Researcher: The target is a putative pterin-4-alpha-carbinolamine dehydratase from Stanieria cyanosphaera: MFLLSQKILKFLVAFGVTLLLFNNIKIVKANAETMLMNQTEINQQIQSLSGWTTDGKKITRTFKFKDFVDAIAFVNKLVEPAEAAGHHPDLSISYNKVTVNLTTHDAGGITQKDFDLAQQITQLAE

The starting antibody Fv, numbered sequentially along each chain, is: VH: EVKLLESGGGLVKPGGSLKLSCTASGINLSNWTLSWVRQIPEKRLEWVASISLIDSTNYPDSVAGRFTISRDNVRNILYLQMSSLRSEDTALYYCARGLFLDYWGQGTLVTVSS VL: DIVMTQAAFSNPVTLGTSASISCRSTKSLLDSNGITQLYWYLQKPGQSPQLLIYQLSNRASGVPNRFSSSGSGTDFTLRISRVEAEDVGVYYCAQLDEYTKTFGGGTKLEIK

Predicted complex (target, then binder):
Amino acid sequence: MFLLSQKILKFLVAFGVTLLLFNNIKIVKANAETMLMNQTEINQQIQSLSGWTTDGKKITRTFKFKDFVDAIAFVNKLVEPAEAAGHHPDLSISYNKVTVNLTTHDAGGITQKDFDLAQQITQLAE
Amino acid sequence: EVKLLESGGGLVKPGGSLKLSCTASGINLSNWTLSWVRQIPEKRLEWVASISLIDSTNYPDSVAGRFTISRDNVRNILYLQMSSLRSEDTALYYCARGLFLDYWGQGTLVTVSS
Amino acid sequence: DIVMTQAAFSNPVTLGTSASISCRSTKSLLDSNGITQLYWYLQKPGQSPQLLIYQLSNRASGVPNRFSSSGSGTDFTLRISRVEAEDVGVYYCAQLDEYTKTFGGGTKLEIK
């Protein structure tokens, strides 16, 4: 059975404050790393999403439609899932093409939120 | 200006059927998840059906198998087909827009009584 | 299924003072996106419900800033500062997700 003296306890408290600051930094880094996907995770998920590409910082797909009317109709369908998720794509429209970019700005890269929304967006295009 | 208007309510005997309609103006229903919610006058609200952007439907156990939600995106109309009606289905029926239910119609009254 | 619980009546309030309405869920409403899927509705006498608050703390369009909402995963409070006569009605909390939607029993705001 381990017994702590007052001198050891004061040292552990002081060392514990340093460890708590280090653990708080570690917890913040772990949460950012949990939100941020590593390259292996990105590569695995991008392969399961038809037509999406990545540069390591965002995921991108260009959807092609019959005409401008269909392109705008697609864009309008993105509003509800983006609002519900609290997560919004960057959009670019060129006539019958809609380019969708997804990244998590607060995390500084790609997170699971980007892939979850990309999957929903892919279903709306089908 | 968005308007949702329910119709098709009325008096029906137990075991009977009704089809409710919700007509919309000022919005395109194809852009929204849509729901039916019912209320016994001045009592609780109860969700009874939803249809997603990809036409996936969901129902609570209380109405599953008896109620069918559908929509006609060309005519901009939402429907609720009700069958095997029971006295406990008596309520004011609202259509509501979106995952947030952020806009509601005025409701149509369904009374199920012998 | 998630059960949403409210008291049927608020404590009566004097016009111009604040009111609080409580809501409790049987499960956490925090979703996988880190968003708490709690909603508040007001039904004024003779009217259909109207959205006040979405996703825990966001006011719907046109809702005055004297309405606010806060809480944690299962315990929620709607606060109304400077209660006005037009605030009379029944306040419903709700859990809304893709597959199910459940409403509290409603809390009637009483004014002295």
């Amino acid at each position: 059975m381990f017994l702590l003296s007052q001198k050891i306890l004061k040292f552990l408290v002081a060392f514990g404050v340093t460890l708590l600051l280090f653990n708080n930094i570690k917890i913040v880094k772990a949460n950012a790393e949990t939100m941020l996907m590593n390259q292996t995770e990105i590569n695995q998920q991008i392969q399961s999403l038809s037509g999406w590409t990545t540069d390591g910082k965002k995921i991108t797909r260009t959807f092609k439609f019959k005409d401008f009317v269909d392109a705008i109709a697609f864009v309008n369908k993105l509003v509800e899932p983006a609002e519900a998720a609290g997560h919004h794509p960057d959009l670019s429209i060129s006539y019958n093409k809609v380019t969708v970019n997804l990244t998590t700005h607060d995390a500084g890269g790609i997170t699971q939120k980007d892939f979850d929304l990309a999957q929903q967006i892919t279903q709306l295009a089908e | 200006e968005v308007k949702l208007l329910e119709s098709g309510g009325g008096l029906v005997k137990p075991g009977g059927s009704l089809k409710l309609s919700c007509t919309a103006s000022g919005i395109n229903l194809s852009n929204w998840t849509l729901s039916w919610v019912r209320q016994i006058p001045e009592k609780r609200l109860e969700w009874v059906a939803s249809i997603s952007l990809i036409d996936s439907t969901n129902y609570p156990d209380s109405v599953a198998g008896r109620f069918t939600i559908s929509r006609d995106n060309v005519r901009n109309i939402l429907y609720l087909q009700m069958s095997s009606l029971r006295s406990e289905d008596t309520a004011l029926y609202y259509c509501a827009r979106g995952l947030f239910l952020d806009y509601w119609g005025q409701g149509t009254l369904v009374t199920v009584s012998s | 299924d998630i059960v949403m619980t409210q008291a049927a009546f608020s404590n009566p309030v004097t016009l111009g003072t604040s009111a609080s309405i409580s809501c409790r869920s049987t499960k956490s409403l925090l979703d996988s996106n880190g968003i708490t899927q709690l909603y508040w509705y007001l039904q004024k006498p003779g009217q259909s419900p109207q959205l006040l608050i979405y996703q825990l703390s966001n006011r719907a369009s046109g809702v005055p800033n004297r309405f606010s909402s806060s809480g944690s995963g299962t315990d929620f409070t709607l606060r109304i500062s400077r209660v006005e006569a037009e605030d009379v009605g029944v306040y419903y909390c709700a859990q809304l997700d893709e597959y199910t939607k459940t409403f509290g029993g409603g809390t009637k705001l009483e004014i002295k």

Modeller: All structures and binding effects here are computed predictions, not measurements.

Researcher: Heavy-chain Gly98 grazes target Glu80. What is the net effect of G98A on binding?

Modeller: A predicted gain, making this the running best. Ala98 still only grazes Glu80, but heavy-chain Trp32 now packs against that glutamate. The added methyl may steady the loop.

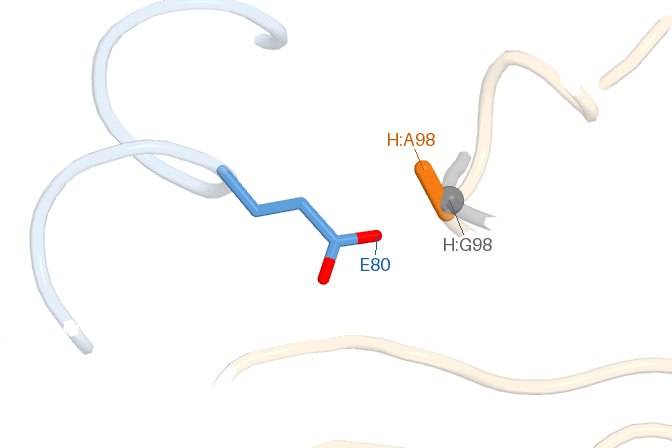
Heavy-chain G98A beside target Glu80, with the old side chain gray, the new orange and the target blue. Dashes in these pictures mark polar contacts in a single prediction; the description keeps to bonds found in a majority of the models.

Researcher: Heavy-chain Phe100 rests on target Glu83 and Ala84. Light-chain Asn33 contacts target Ala85 and makes a backbone hydrogen bond to Lys113, while light-chain Gln37 hydrogen-bonds to Ala84's backbone. Does heavy-chain F100I with light-chain N33Y/Q37E improve affinity?

Modeller: No, predicted affinity falls sharply, and no reliable pose emerges. Lost aromatic packing or disturbed hydrogen bonds could be responsible.

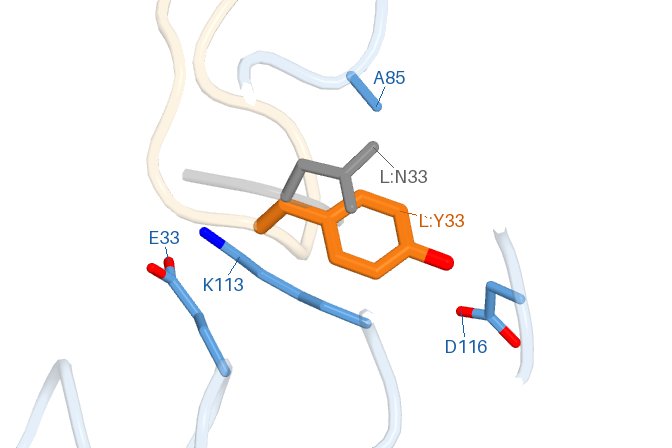
Light-chain N33Y overlaid on the earlier pose, near target Glu33, Ala85, Lys113 and Asp116.

Researcher: Heavy-chain T33R/L99K/F100R replaces that same phenylalanine, plus Thr33 and Leu99, both hydrogen-bonded to target Glu80. Which binds more tightly, this variant or the running best?

Modeller: The running best, by a wide predicted margin. The variant's placement is uncertain. Long, positive side chains may not fit here despite the acidic surface.

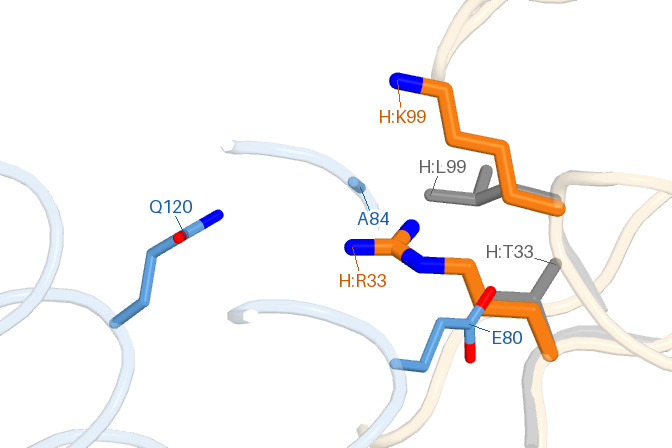
Heavy-chain T33R/L99K overlaid on the earlier pose, near target Glu80, Ala84 and Gln120.

Researcher: Heavy-chain Leu53 touches target Leu124. Light-chain Gly34 has no steady contact, while Gln37 bonds to target Ala84. What is the net effect of heavy-chain L53I with light-chain G34S/Q37E?

Modeller: A large predicted loss, without a dependable pose. Glutamate cannot donate glutamine's hydrogen bond, which may contribute.

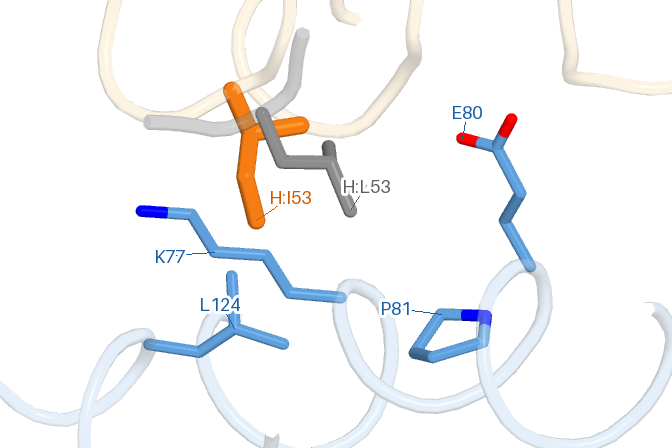
Heavy-chain L53I overlaid on the earlier pose, near target Lys77, Glu80 and Leu124.

Researcher: Heavy-chain Ser30 brushes target Lys77, light-chain Ser32 brushes target Glu33, and heavy-chain Leu99 lies against target Glu80. Does heavy-chain S30L/L99D with light-chain S32T raise affinity?

Modeller: No, modelled affinity drops steeply, leaving the new contacts unknown. The aspartate might repel Glu80.

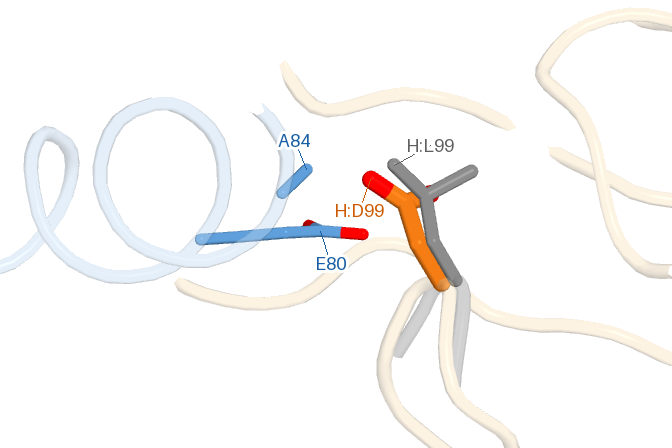
Heavy-chain L99D overlaid on the earlier pose, near target Glu80 and Ala84.

Researcher: Heavy-chain T33N/I54N/L99Y changes two partners of target Glu80, plus an isoleucine grazing target Gln123 and Leu124. Light-chain D31V accompanies it, at a position without steady contact. Does this variant or the running best bind more tightly?

Modeller: The running best is predicted to bind far more tightly. The variant cannot be placed reliably, perhaps because the fit around Glu80 is disrupted.

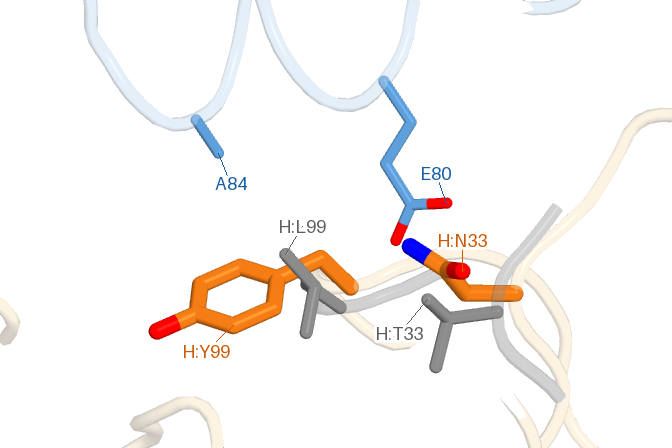
Heavy-chain T33N/L99Y overlaid on the earlier pose, near target Glu80 and Ala84.

Researcher: Heavy-chain Trp32 covers target Val79 and Glu80. Light-chain Ser32 skims target Glu33, and light-chain Gly34 lacks a steady partner. What is the net effect of heavy-chain W32L with light-chain S32A/G34S?

Modeller: A large computed loss, with no trustworthy pose. Leucine probably cannot replace tryptophan's broad ring, though that substitution is not isolated.

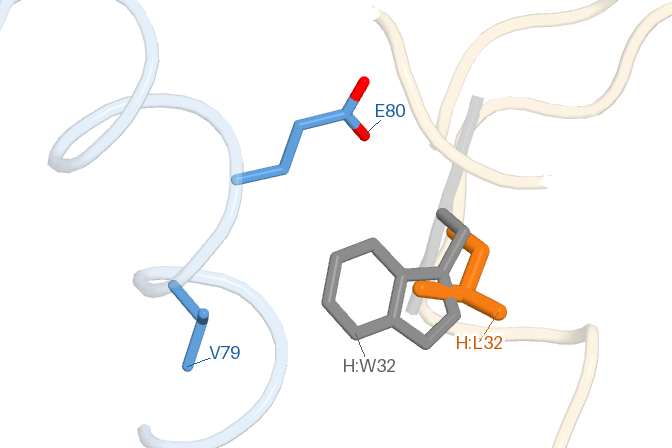
Heavy-chain W32L overlaid on the earlier pose, near target Val79 and Glu80.

Researcher: Heavy-chain Asn31 meets target Asn76, heavy-chain Phe100 meets target Glu83 and Ala84, and light-chain Asp31 has no stable contact. Is heavy-chain N31F/F100S with light-chain D31E a gain-of-affinity combination?

Modeller: No, expected affinity is much lower, and the pose is unresolved. Crowding near Asn76 and removing Phe100's ring are both plausible causes.

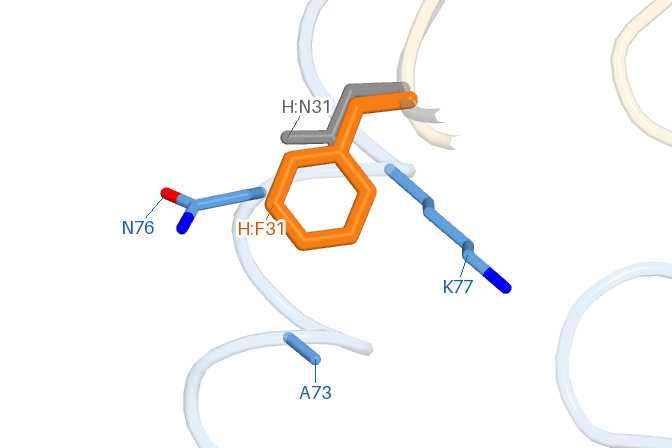
Heavy-chain N31F overlaid on the earlier pose, near target Ala73, Asn76 and Lys77.

Researcher: Heavy-chain N31Q/T33R/A98K alters contacts with target Asn76 and Glu80, while light-chain I35E replaces an isoleucine against target Ala85. Which binds more tightly, this combination or the running best?

Modeller: Predictions strongly favor the running best and leave the variant's contacts uncertain. Bulk around Glu80, or charge against Ala85's methyl, may be unfavorable.

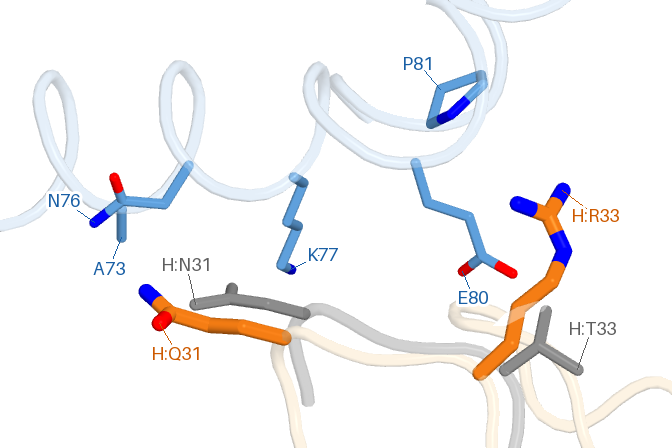
Heavy-chain N31Q/T33R overlaid on the earlier pose, near target Asn76, Lys77 and Glu80.

Researcher: Heavy-chain L53I/F100Y changes residues touching target Leu124, Glu83 and Ala84. Light-chain D31E/Q55M changes an unengaged aspartate and a glutamine hydrogen-bonded to the target backbone at Glu83 and Ala84. What is their net effect together?

Modeller: A large predicted loss, with no settled pose. Methionine cannot reproduce those hydrogen bonds, although the other substitutions may also matter.

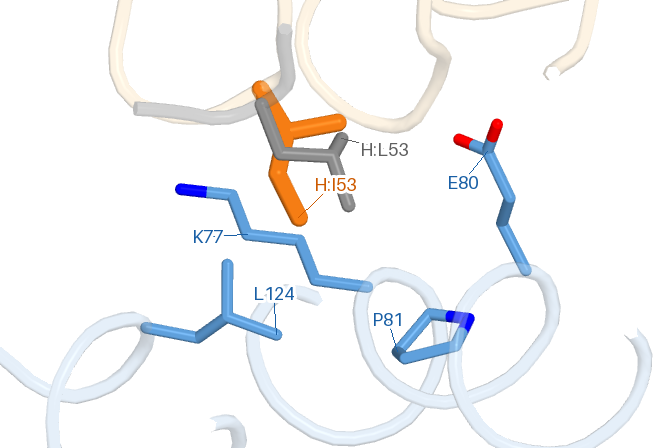
Heavy-chain L53I overlaid on the earlier pose, near target Lys77, Glu80 and Leu124.

Researcher: Heavy-chain Asn31 sits against target Asn76. Is N31D alone a gain-of-affinity substitution?

Modeller: No, it greatly reduces predicted affinity and leaves no reliable pose. Since the size hardly changes, the site seems to prefer a neutral amide to a negative charge.

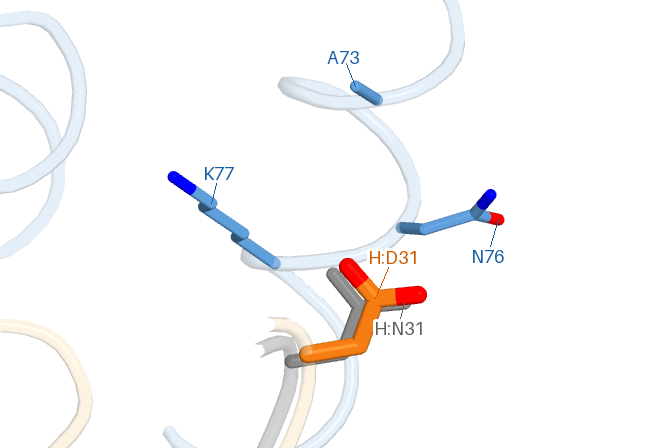
Heavy-chain N31D overlaid on the earlier pose, near target Ala73, Asn76 and Lys77.

Researcher: Heavy-chain Leu53 and Leu99 contact target Leu124 and Glu80 respectively, and light-chain Gly34 has no steady partner. How does heavy-chain L53W/L99D with light-chain G34N compare with the running best?

Modeller: Its modelled binding is far weaker and its placement doubtful. Tryptophan may be too bulky, or aspartate may repel Glu80.

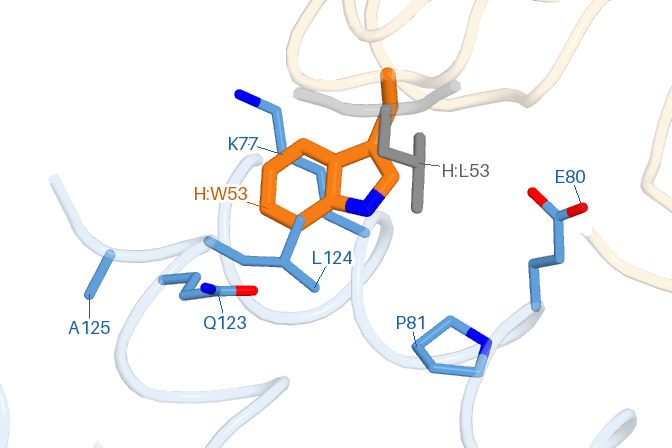
Heavy-chain L53W overlaid on the earlier pose, near target Lys77, Glu80, Gln123 and Leu124.

Researcher: Heavy-chain Leu34 makes no steady target contact, and light-chain Ile35 touches target Ala85. What is the net effect of heavy-chain L34M with light-chain I35L?

Modeller: A predicted gain, and both carry forward. Leu35 keeps the Ala85 contact, while Met34 gains none. The contacts do not explain the improvement.

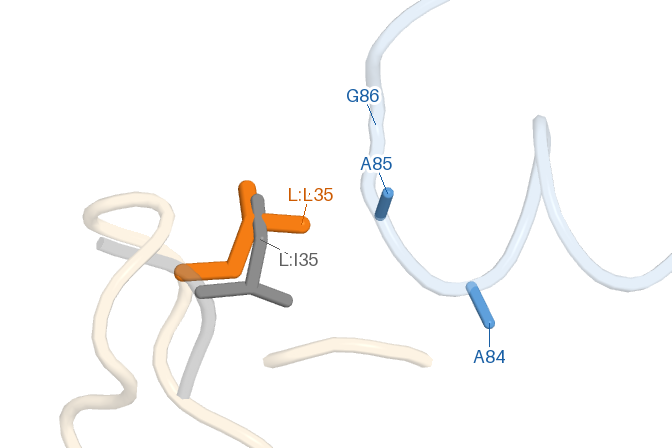
Light-chain I35L beside target Ala84, Ala85 and Gly86.

Researcher: Heavy-chain Asn31 contacts target Asn76, and heavy-chain Ile54 skims target Gln123 and Leu124. Does N31V/I54P improve affinity?

Modeller: No, computed affinity falls sharply, with no dependable pose. Losing the amide may hurt, or proline may distort the loop.

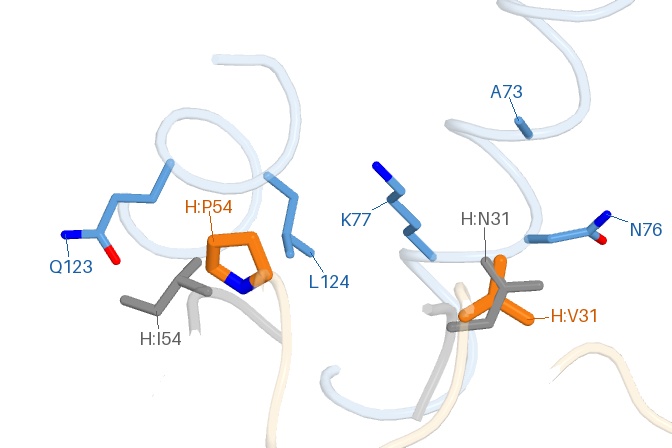
Heavy-chain N31V/I54P with target Asn76, Lys77, Gln123 and Leu124.

Researcher: Heavy-chain I54L/D55G comes with light-chain E98P/T100S. Of the old residues, Ile54 brushes target Gln123 and Leu124, and the rest lack steady contacts. Which binds more tightly, this variant or the running best?

Modeller: The variant is predicted to, and becomes the running best. Leu54 now packs against both target residues, while the other three remain unengaged. Leucine's different branching may improve the fit, but its contribution is not isolated.

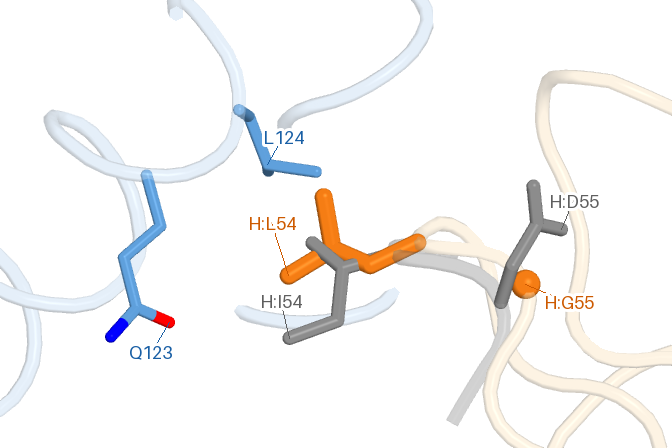
Heavy-chain I54L/D55G beside target Gln123 and Leu124.

Researcher: Heavy-chain Asn28 and Ser52 and light-chain Lys101 all lack steady target contacts. What is the net effect of heavy-chain N28T/S52N with light-chain K101F?

Modeller: A predicted gain, so all three are kept. None of the new residues steadily touches the target, so contacts offer no explanation.

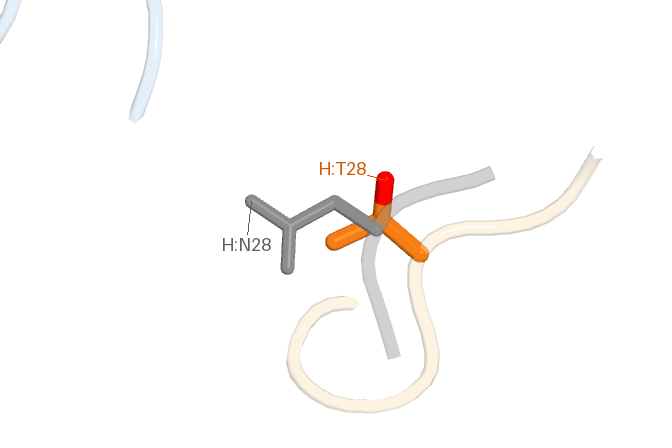
Heavy-chain N28T, with no target residue close enough to draw.

Researcher: Which design is best overall?

Modeller: The one combining heavy-chain N28T/L34M/S52N/I54L/D55G/G98A with light-chain I35L/E98P/T100S/K101F. Its interface is confidently modelled, and its predicted binding is far better than the start's.

Its sequence is: VH: EVKLLESGGGLVKPGGSLKLSCTASGITLSNWTMSWVRQIPEKRLEWVASINLLGSTNYPDSVAGRFTISRDNVRNILYLQMSSLRSEDTALYYCARALFLDYWGQGTLVTVSS VL: DIVMTQAAFSNPVTLGTSASISCRSTKSLLDSNGLTQLYWYLQKPGQSPQLLIYQLSNRASGVPNRFSSSGSGTDFTLRISRVEAEDVGVYYCAQLDPYSFTFGGGTKLEIK

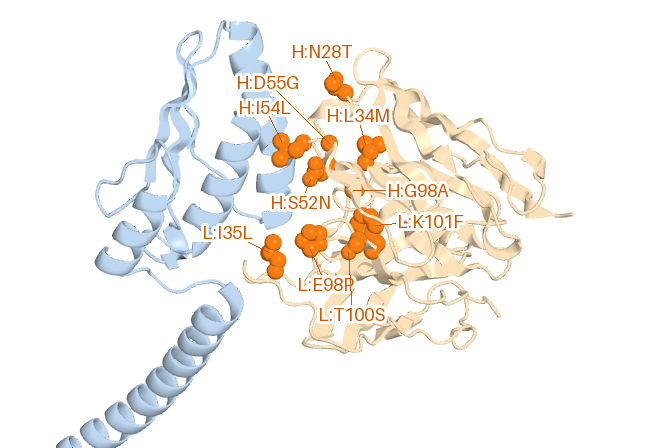
The final complex, with the target pale blue, the binder pale orange and substituted side chains as orange spheres.

Researcher: What does this target want from a binder?

Modeller: The predictions favor surrounding target Glu80 with uncharged residues: hydrogen bonds from heavy-chain Thr33 and light-chain Tyr99, and packing from heavy-chain Trp32, Leu53 and Leu99. Heavy-chain Phe100 adds an aromatic ring against target Glu83, and heavy-chain Leu53 and Leu54 cover target Leu124.

Light-chain Leu30 and Leu35 supply nonpolar contacts to target Ala32 and Ala85. Light-chain Gln55 offers an amide to target Ala84's backbone, and light-chain Asn33 keeps its backbone hydrogen bond to target Lys113.

The predictions also favor keeping heavy-chain Asn31, although it is not among the final design's main contacts, and avoiding new charges at contact positions. Only heavy-chain N31D tests such a charge alone. The modelled gains come with modest nonpolar changes at the interface and substitutions outside it, though even conservative swaps such as heavy-chain L53I appear in losing combinations.